# Side-chain replacements in an antibody Fv against an ArsR family regulator

The target was an ArsR family transcriptional regulator from the Rhizobium/Agrobacterium group.

Target sequence: MSLSHSRRNQFVRLSSELLDAMANAQRLAILSILIGEEISVGSLSKRIGLSQSALSQHLSRLRSAGLVVTRRDAQTIYYRCEDSGVKQLVATLSELFPSKTPPASFGV

Starting Fv, with heavy and light chains each numbered sequentially: VH: QVQLVQSGAEVKKPGSSVKVSCKASGGTFNDFVIIWVRQAPGQGLEWMGRIFVSTGITNYAQKFQGRVTITADKSTTTAYMELSSLRSEDTAVYYCARAEIDILAWMFVDWGQGTLVTVSS VL: DIQMTQSPSTLSASVGDRVTITCRASQSIFYVLAWYQQKPGKAPKLLIYKAKYLQSGVPSRFSGSGSGTEFTLTISSLQPDDFATYYCQQSWDRPFTFGQGTKLEIK

Structure prediction before any mutation:
């Protein structure tokens, strides 16, 4: 196998694995928050509007894919995403599907 | 509409601490992300840190780590920034602002009027 | 830290002129850039977010462009109210950093 075929096969495999982990409306919403802030499961559950059980299943999928990391502070577990691939993909998707709503200072 | 009103100017001696308040009105304070920026005389803007009011989670610029403490009091809808071990180069106008986050983009939308802190012997 | 460098540091112009201010990032920040206007004795005011989107209430003579490492703020027809200092700001990585500023003065 040539080096160009080997590099193409690895690109396809790694890209497919990343996209598969992100290809879910709830997981994409979760990642969009976690790239910007570290947050507890309880707070994230309220933010997303999922039960903690449903959220935990999505977080487990993301953790298994290596896209999120945890930190324990006493009895609270915090999640964050520092993956550069996720960050760059979310940035790209945000440009392709831009929000038309300006930042929330409309009331002024 | 969100308004942020800061405490008045302060004159401090080297080695002391200052605590600047940032009283919010309008909006839902629990949902706010408050950031602090300073501006030395004739200089540009320098981000110091942030607090997510809902969770109390803070992040500080490394330059200020160990000297800055950012807090929020939900009952008074007031954020605070305390800077310790003051030096003359800490003389600046200190601003609080409410941040909005659109995916990765952080925008500082509503600003306090600024608080001049002068550090002199 | 991501360094933001503005040019020019000072710009003299007349009412009605078209002016352009440039901001350069030390690494790619994609589109994650904001522009602020600051008048003496006042807090900064958000003008542009995500490199090119106009904040509510900002006159349409302001526009932004660029991505990656090179960004511009353009004022198509300068008005008396536009004489101020302008800052770019990135939020791709912490610490969030500002350009050193561009002072726009009356010629």
């Amino acid at each position: 196998m040539s080096l160009s075929h080997s590099r193409r096969n690895q690109f396809v495999r790694l890209s497919s694995e990343l996209l598969d982990a992100m290809a879910n409306a709830q997981r994409l919403a979760i990642l969009s928050i976690l790239i910007g802030e570290e947050i507890s499961v309880g707070s994230l559950s309220k933010r997303i509007g999922l039960s903690q059980s449903a959220l935990s299943q999505h977080l487990s999928r993301l953790r298994s894919a290596g896209l999120v990391v945890t930190r324990r502070d006493a009895q609270t577990i915090y999640y964050r995403c520092e993956d550069s691939g996720v960050k760059q993909l979310v940035a790209t998707l945000s440009e392709l599907f831009p929000s038309k709503t300006p930042p929330a200072s409309f009331g002024v | 509409q969100v308004q942020l009103v800061q405490s008045g100017a302060e004159v401090k001696k080297p080695g002391s601490s200052v605590k600047v308040s940032c009283k919010a009105s309008g909006g839902t304070f629990n949902d706010f992300v408050i950031i602090w920026v300073r501006q030395a005389p004739g200089q540009g803007l320098e981000w110091m840190g942030r607090i997510f009011v809902s969770t109390g989670i803070t992040n500080y610029a490394q330059k200020f780590q160990g000297r800055v403490t950012i807090t929020a009091d939900k009952s008074t809808t007031t954020a605070y920034m305390e800077l310790s071990s003051l030096r003359s180069e800490d003389t600046a106008v200190y601003y609080c602002a409410r941040a909005e986050i659109d995916i990765l983009a952080w925008m500082f939308v509503d600003w306090g009027q600024g608080t001049l802190v002068t550090v002199s012997s | 830290d991501i360094q933001m460098t503005q040019s020019p540091s000072t710009l003299s112009a007349s009412v009605g002129d078209r002016v352009t201010i440039t901001c350069r990032a030390s690494q790619s920040i994609f589109y994650v850039l904001a522009w602020y206007q600051q008048k003496p004795g006042k807090a900064p005011k958000l003008l542009i977010y995500k490199a090119k989107y106009l904040q509510s209430g900002v006159p349409s003579r302001f526009s932004g462009s660029g991505s990656g490492t090179e960004f511009t703020l353009t004022i198509s027809s300068l008005q008396p109210d536009d004489f101020a200092t302008y800052y770019c700001q990135q939020s791709w990585d912490r610490p969030f950093t500002f350009g050193q500023g561009t002072k726009l003065e009356i010629k």

Every structure and binding effect described here was predicted by computation, not measured.

## 1. Heavy S54→Y

Heavy S54→Y, in CDR-H2, came out level with the starting design in the prediction. The serine had made no lasting contact, whereas the tyrosine rested against target S43. Elsewhere, heavy M107 and light Y49 lost their packing on target P103, which may have offset the gain. The starting design was retained.

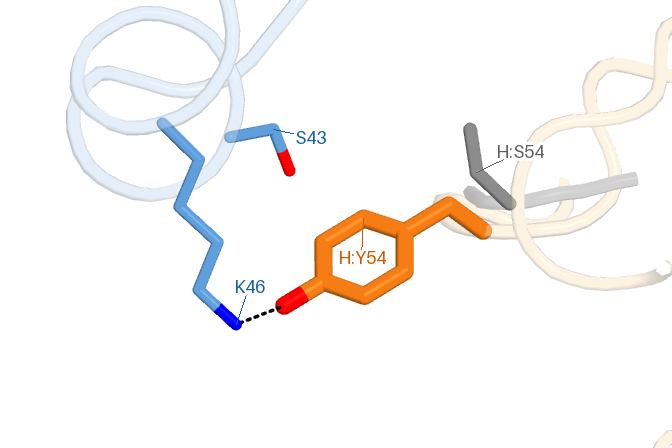
Heavy S54→Y with target S43 and K46, showing the old side chain in gray, the new one in orange and target residues in blue. Here and below, any dashes link polar atoms that lie close in one sampled model; the discussion ignores those that don't recur across predictions.

## 2. Heavy D102→N

With heavy D102→N, in CDR-H3, the variant fell far behind in the prediction. The aspartate had no steady partner on the target, and the variant could not be placed reliably, so contacts did not explain the loss. Because asparagine is similar in shape but neutral, the charge may have mattered, perhaps in organizing the loop.

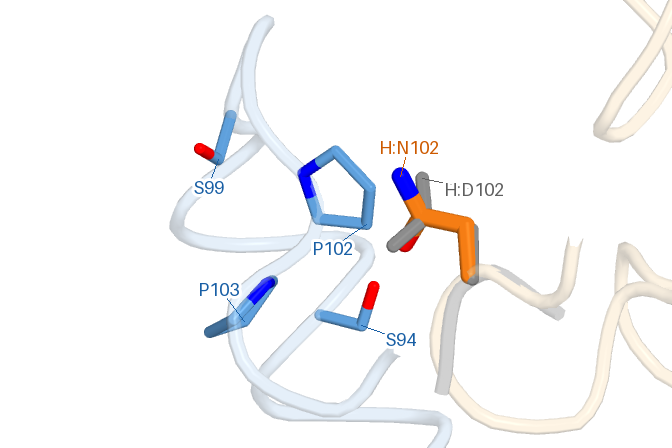
Heavy D102→N with target S94, S99, P102 and P103.

## 3. Heavy D110→N

Heavy D110→N, at the base of CDR-H3, produced a predicted tie and was not kept. Neither side chain engaged the target consistently, and heavy E100 lost its packing on target A104 at no evident cost. This charge appeared more dispensable than that of heavy D102.

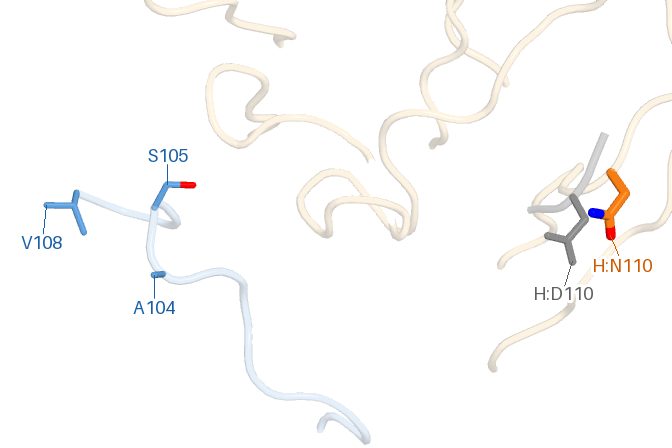
Heavy D110→N with target A104, S105 and V108.

## 4. Light Y49→E

The framework replacement light Y49→E came out ahead in the prediction and became the best design so far. The tyrosine had lain against target P103, but the glutamate found no stable partner, and heavy E100 also lost contact with target P103 and A104. These losses did not account for the improvement. One possibility was that a negative charge suited this target loop, which carries K100.

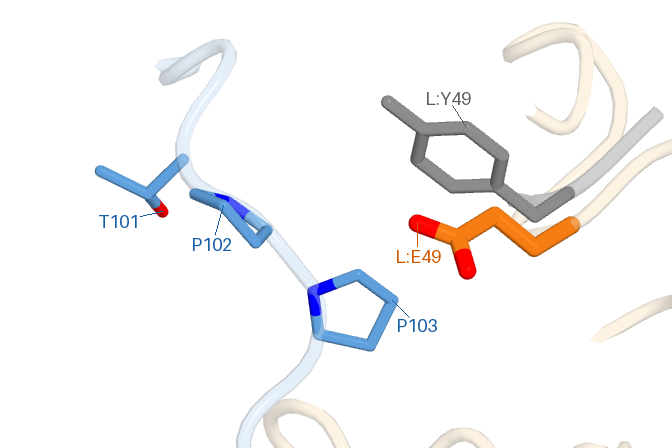
Light Y49→E with target T101, P102 and P103.

## 5. Light F30→R

Light F30→R, in CDR-L1, ran even with the best design so far in the prediction. Phenylalanine had packed against target Q88 and A91. Arginine kept the A91 contact, hydrogen-bonded to target T92 and Q88, including the Q88 backbone, and formed a salt bridge with target E95. The cost of stripping water from these polar groups may have cancelled the benefit of pairing them. Phenylalanine stayed.

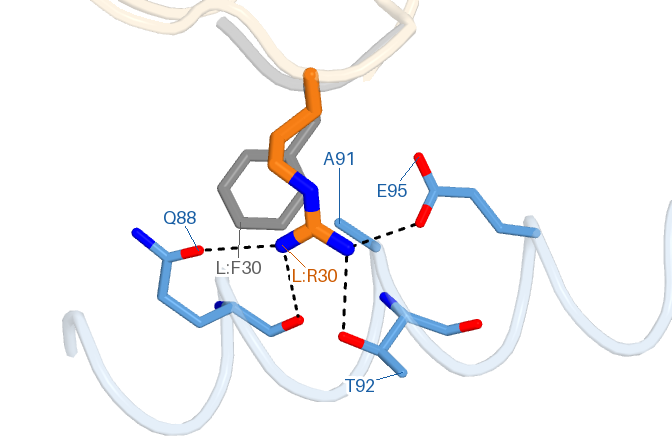
Light F30→R with target Q88, A91, T92 and E95.

## 6. Heavy F52→Y, heavy I103→P and light F30→L

Combining heavy F52→Y, heavy I103→P and light F30→L left the variant far behind in the prediction. Previously, heavy F52 had met target E37, heavy I103 had met target S94, and light F30 had covered target Q88 and A91. No dependable binding arrangement emerged afterward. Proline may have distorted CDR-H3, but its effect could not be separated from the others.

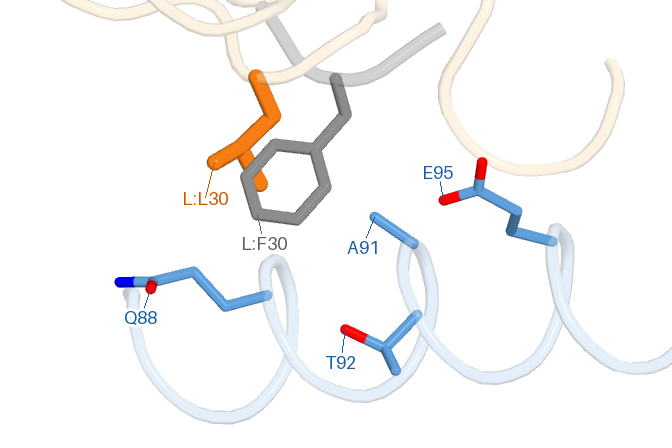
Light F30→L with target Q88, A91, T92 and E95.

## 7. Heavy I103→F

The prediction put heavy I103→F far behind the best design so far. Isoleucine had rested against target S94, while with phenylalanine the position of the Fv became uncertain. Both residues are hydrophobic, which suggested that this CDR-H3 site depended on shape and accommodated a branched side chain better than a broad, rigid ring.

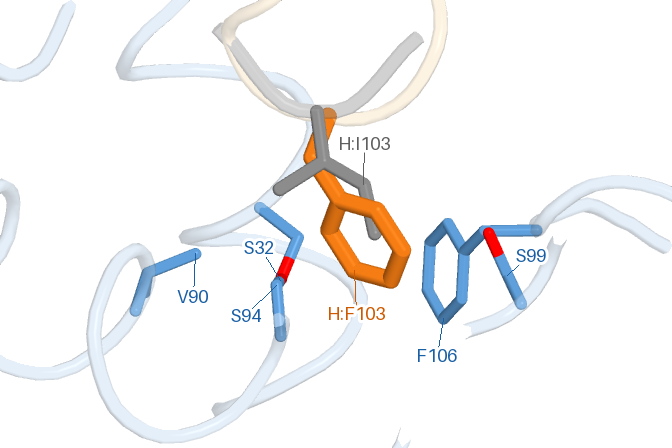
Heavy I103→F with target S32, V90, S94, S99 and F106.

## 8. Heavy T28→N

Heavy T28→N, in CDR-H1, came out neither ahead nor behind in the prediction and was set aside. Neither residue held a contact with the target, consistent with a peripheral site that tolerated either small polar side chain.

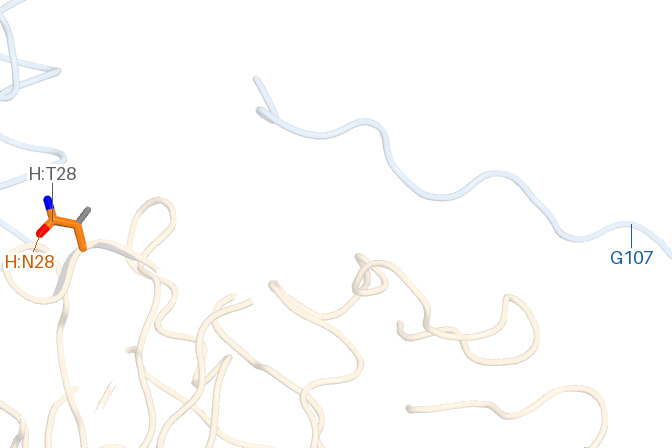
Heavy T28→N with target G107.

## 9. Heavy I101→E

Heavy I101→E, in CDR-H3, moved ahead in the prediction and was carried forward with light E49. Isoleucine had made no persistent contact, and glutamate only grazed target S32. Elsewhere, heavy L104 gained packing on target V90 and light K52 on target P103, while heavy T55 left target Y78. The benefit may therefore have been indirect, through a shift in how the loops sat.

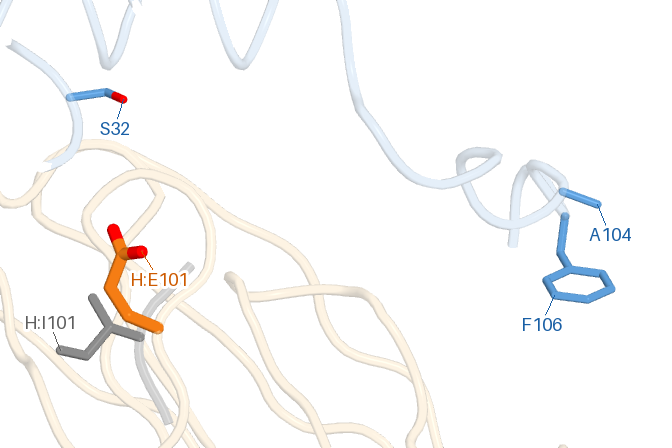
Heavy I101→E with target S32, A104 and F106.

## 10. Heavy I103→F, light Y31→I and light D93→S

The variant bearing heavy I103→F, light Y31→I and light D93→S finished far behind in the prediction. Heavy I103 had contacted target S94, light Y31 had spanned target A91, S94 and E95, and light D93 had formed a salt bridge with target K87. The new complex was too uncertain to assign contacts. Heavy I103→F had been damaging alone and might have sufficed here, leaving the cost of the light replacements unknown.

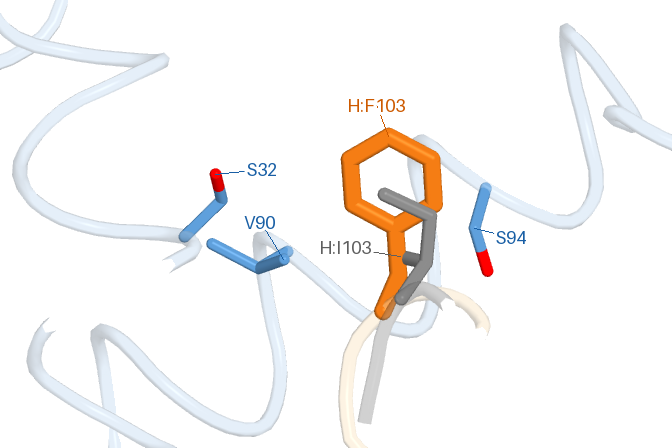
Heavy I103→F with target S32, V90 and S94.

## 11. Heavy T28→N, heavy S54→Y and light F30→R

Together, heavy T28→N, heavy S54→Y and light F30→R came out ahead in the prediction, and all entered the best design so far. Position 28 still had no steady contact. Unlike the serine, heavy Y54 hydrogen-bonded to target E37 and R47 and leaned on target I39, while neighboring heavy T55 regained target Y78. Light R30 preserved the phenylalanine's packing on target A91 and added hydrogen bonds to target Q88 and T92 and a salt bridge with target E95.

Each replacement had merely tied when tried alone in an earlier design. The gain could have arisen from their combination or from the changed background, so none could be credited individually.

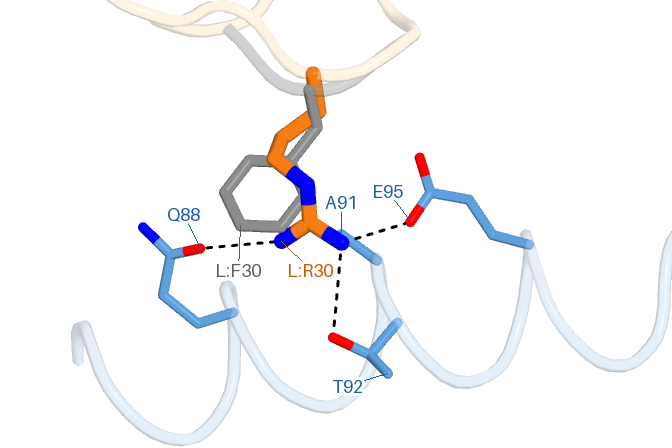
Light F30→R with target Q88, A91, T92 and E95.

## 12. Heavy R50→G, heavy I57→Y and light R30→N

Heavy R50→G, heavy I57→Y and light R30→N sent the variant far behind in the prediction. In CDR-H2, glycine gave up the arginine's hydrogen bond to the target G36 backbone, and heavy Y57 kept target E38 but lost Y78. Heavy Y54 also lost target E37, I39 and R47. The short light N30 only brushed target A91 and E95. A new hydrogen bond from light R94 to the target G36 backbone apparently did not compensate, though no single replacement could be blamed.

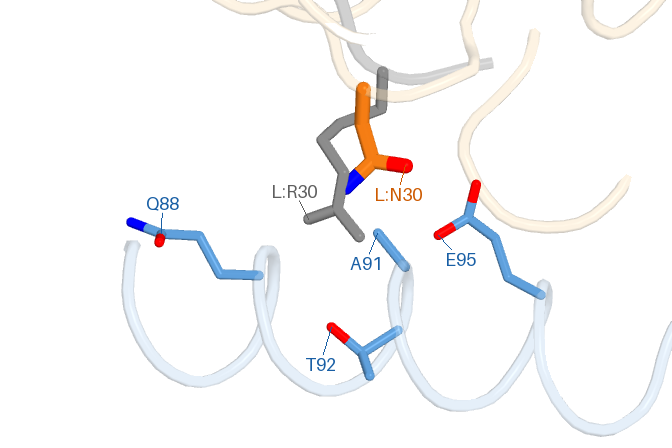
Light R30→N with target Q88, A91, T92 and E95.

## 13. Heavy Y54→I

On its own, heavy Y54→I came out behind in the prediction. Hydrogen bonds to target E37 and R47 and packing on target I39 gave way to a glancing contact with target S43. Isoleucine lacks both the reach and the hydroxyl of tyrosine, features that seemed useful in this background although they had brought no advantage in the starting design.

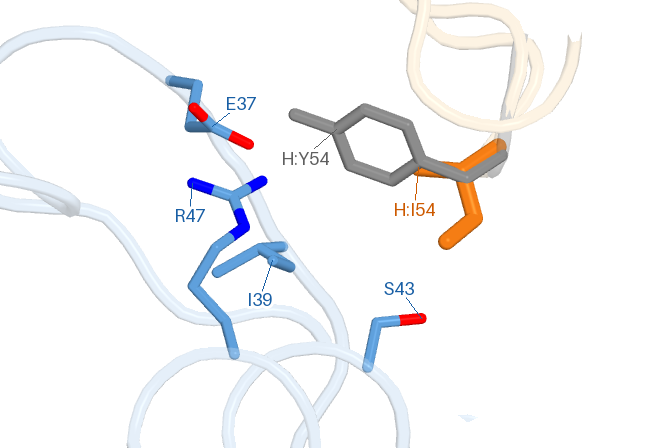
Heavy Y54→I with target E37, I39, S43 and R47.

## 14. Light R30→V, Y31→D and W92→L

With light R30→V, Y31→D and W92→L, the variant trailed the best design so far in the prediction. Valine touched target A91 and E95 but could not reproduce the arginine's polar bonds. Aspartate lost the tyrosine's contacts with target A91 and S94 and set a negative charge beside target E95, probably a repulsive pairing. In CDR-L3, leucine only skimmed target K87, Q88 and A91, where tryptophan had packed and made a backbone hydrogen bond to K87.

Light S28, K50 and S67 gained hydrogen bonds to the target, while CDR-H2 lost contacts with target I39, R47 and Y78. Each replacement's share of the setback remained unresolved.

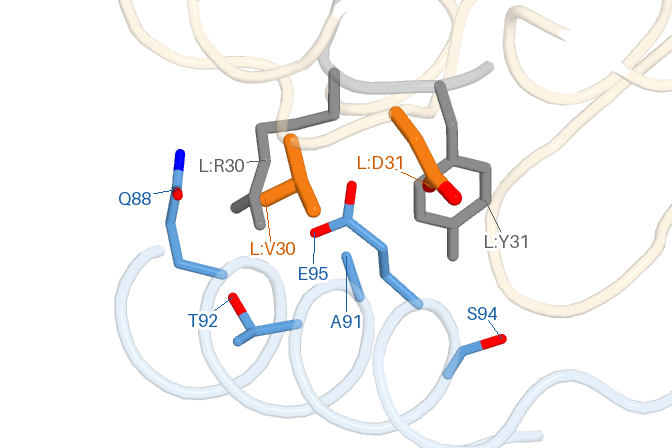
Light R30→V and Y31→D with target Q88, A91, T92, S94 and E95.

## 15. Light Y31→N

The prediction placed light Y31→N behind the best design so far. Tyrosine had covered target A91, S94 and E95 and hydrogen-bonded to S94, whereas asparagine reached only E95. Heavy Y54 also exchanged its previous partners for a hydrogen bond to target K46, and heavy E101 approached the like-charged target E37. The broad ring at light 31 may thus have helped seat the whole Fv.

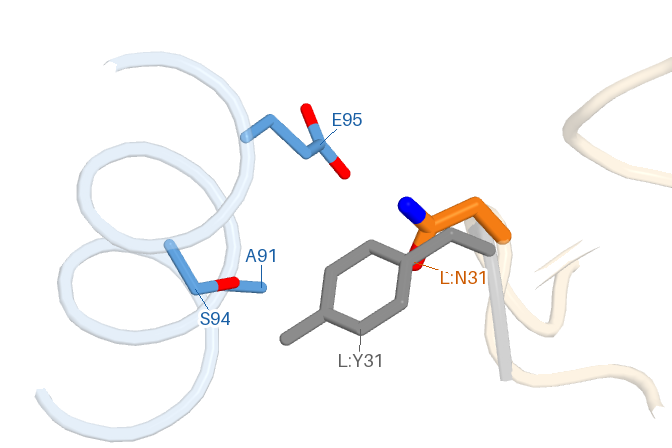
Light Y31→N with target A91, S94 and E95.

## The resulting design and the target's preferences

Variant 11 was the best overall, carrying heavy T28→N, S54→Y and I101→E with light F30→R and Y49→E. It came out far ahead of the start in the prediction, although its interface was modelled with only moderate confidence.

Final Fv: VH: QVQLVQSGAEVKKPGSSVKVSCKASGGNFNDFVIIWVRQAPGQGLEWMGRIFVYTGITNYAQKFQGRVTITADKSTTTAYMELSSLRSEDTAVYYCARAEEDILAWMFVDWGQGTLVTVSS VL: DIQMTQSPSTLSASVGDRVTITCRASQSIRYVLAWYQQKPGKAPKLLIEKAKYLQSGVPSRFSGSGSGTEFTLTISSLQPDDFATYYCQQSWDRPFTFGQGTKLEIK

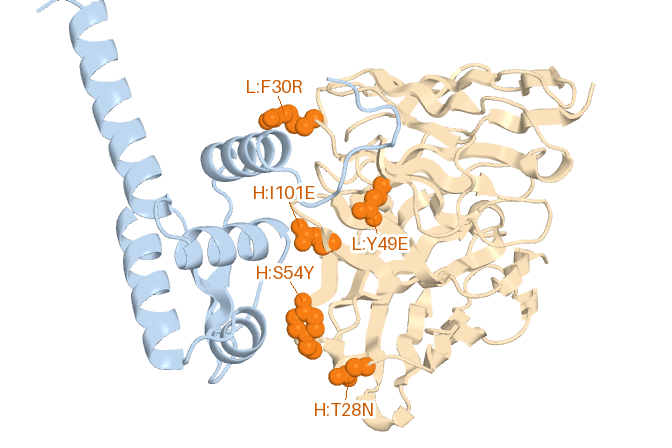
The final complex, with the target in pale blue, the binder in pale orange and side chains differing from the start as orange spheres.

Along the target helix from K87 to E95, the predictions favored nonpolar packing bordered by complementary charges. Aliphatic heavy I103 and L104 and aromatic light Y31 and W92 supplied the packing, while light D93 paired with target K87 and light R30 with target E95. Single replacements supported heavy I103 and light Y31 most directly, whereas arginine alone had only matched phenylalanine at light 30.

Around target G36 to I39, the favored design used heavy R50 to bond to the backbone, heavy F52, T55, I57 and W106 to pack, and a tyrosine at heavy 54 to bridge target E37 and R47. Glutamate was preferred at heavy 101 and at light 49, which in the final model formed a salt bridge with target K100, beside the packing of light Y53.

The predictions argued against neutralizing heavy D102, putting phenylalanine at heavy 103, or trading the tyrosines at heavy 54 and light 31 for smaller residues. Less directly, combined replacements cautioned against proline at heavy 103, removing the heavy R50 side chain, and placing an acid beside target E95.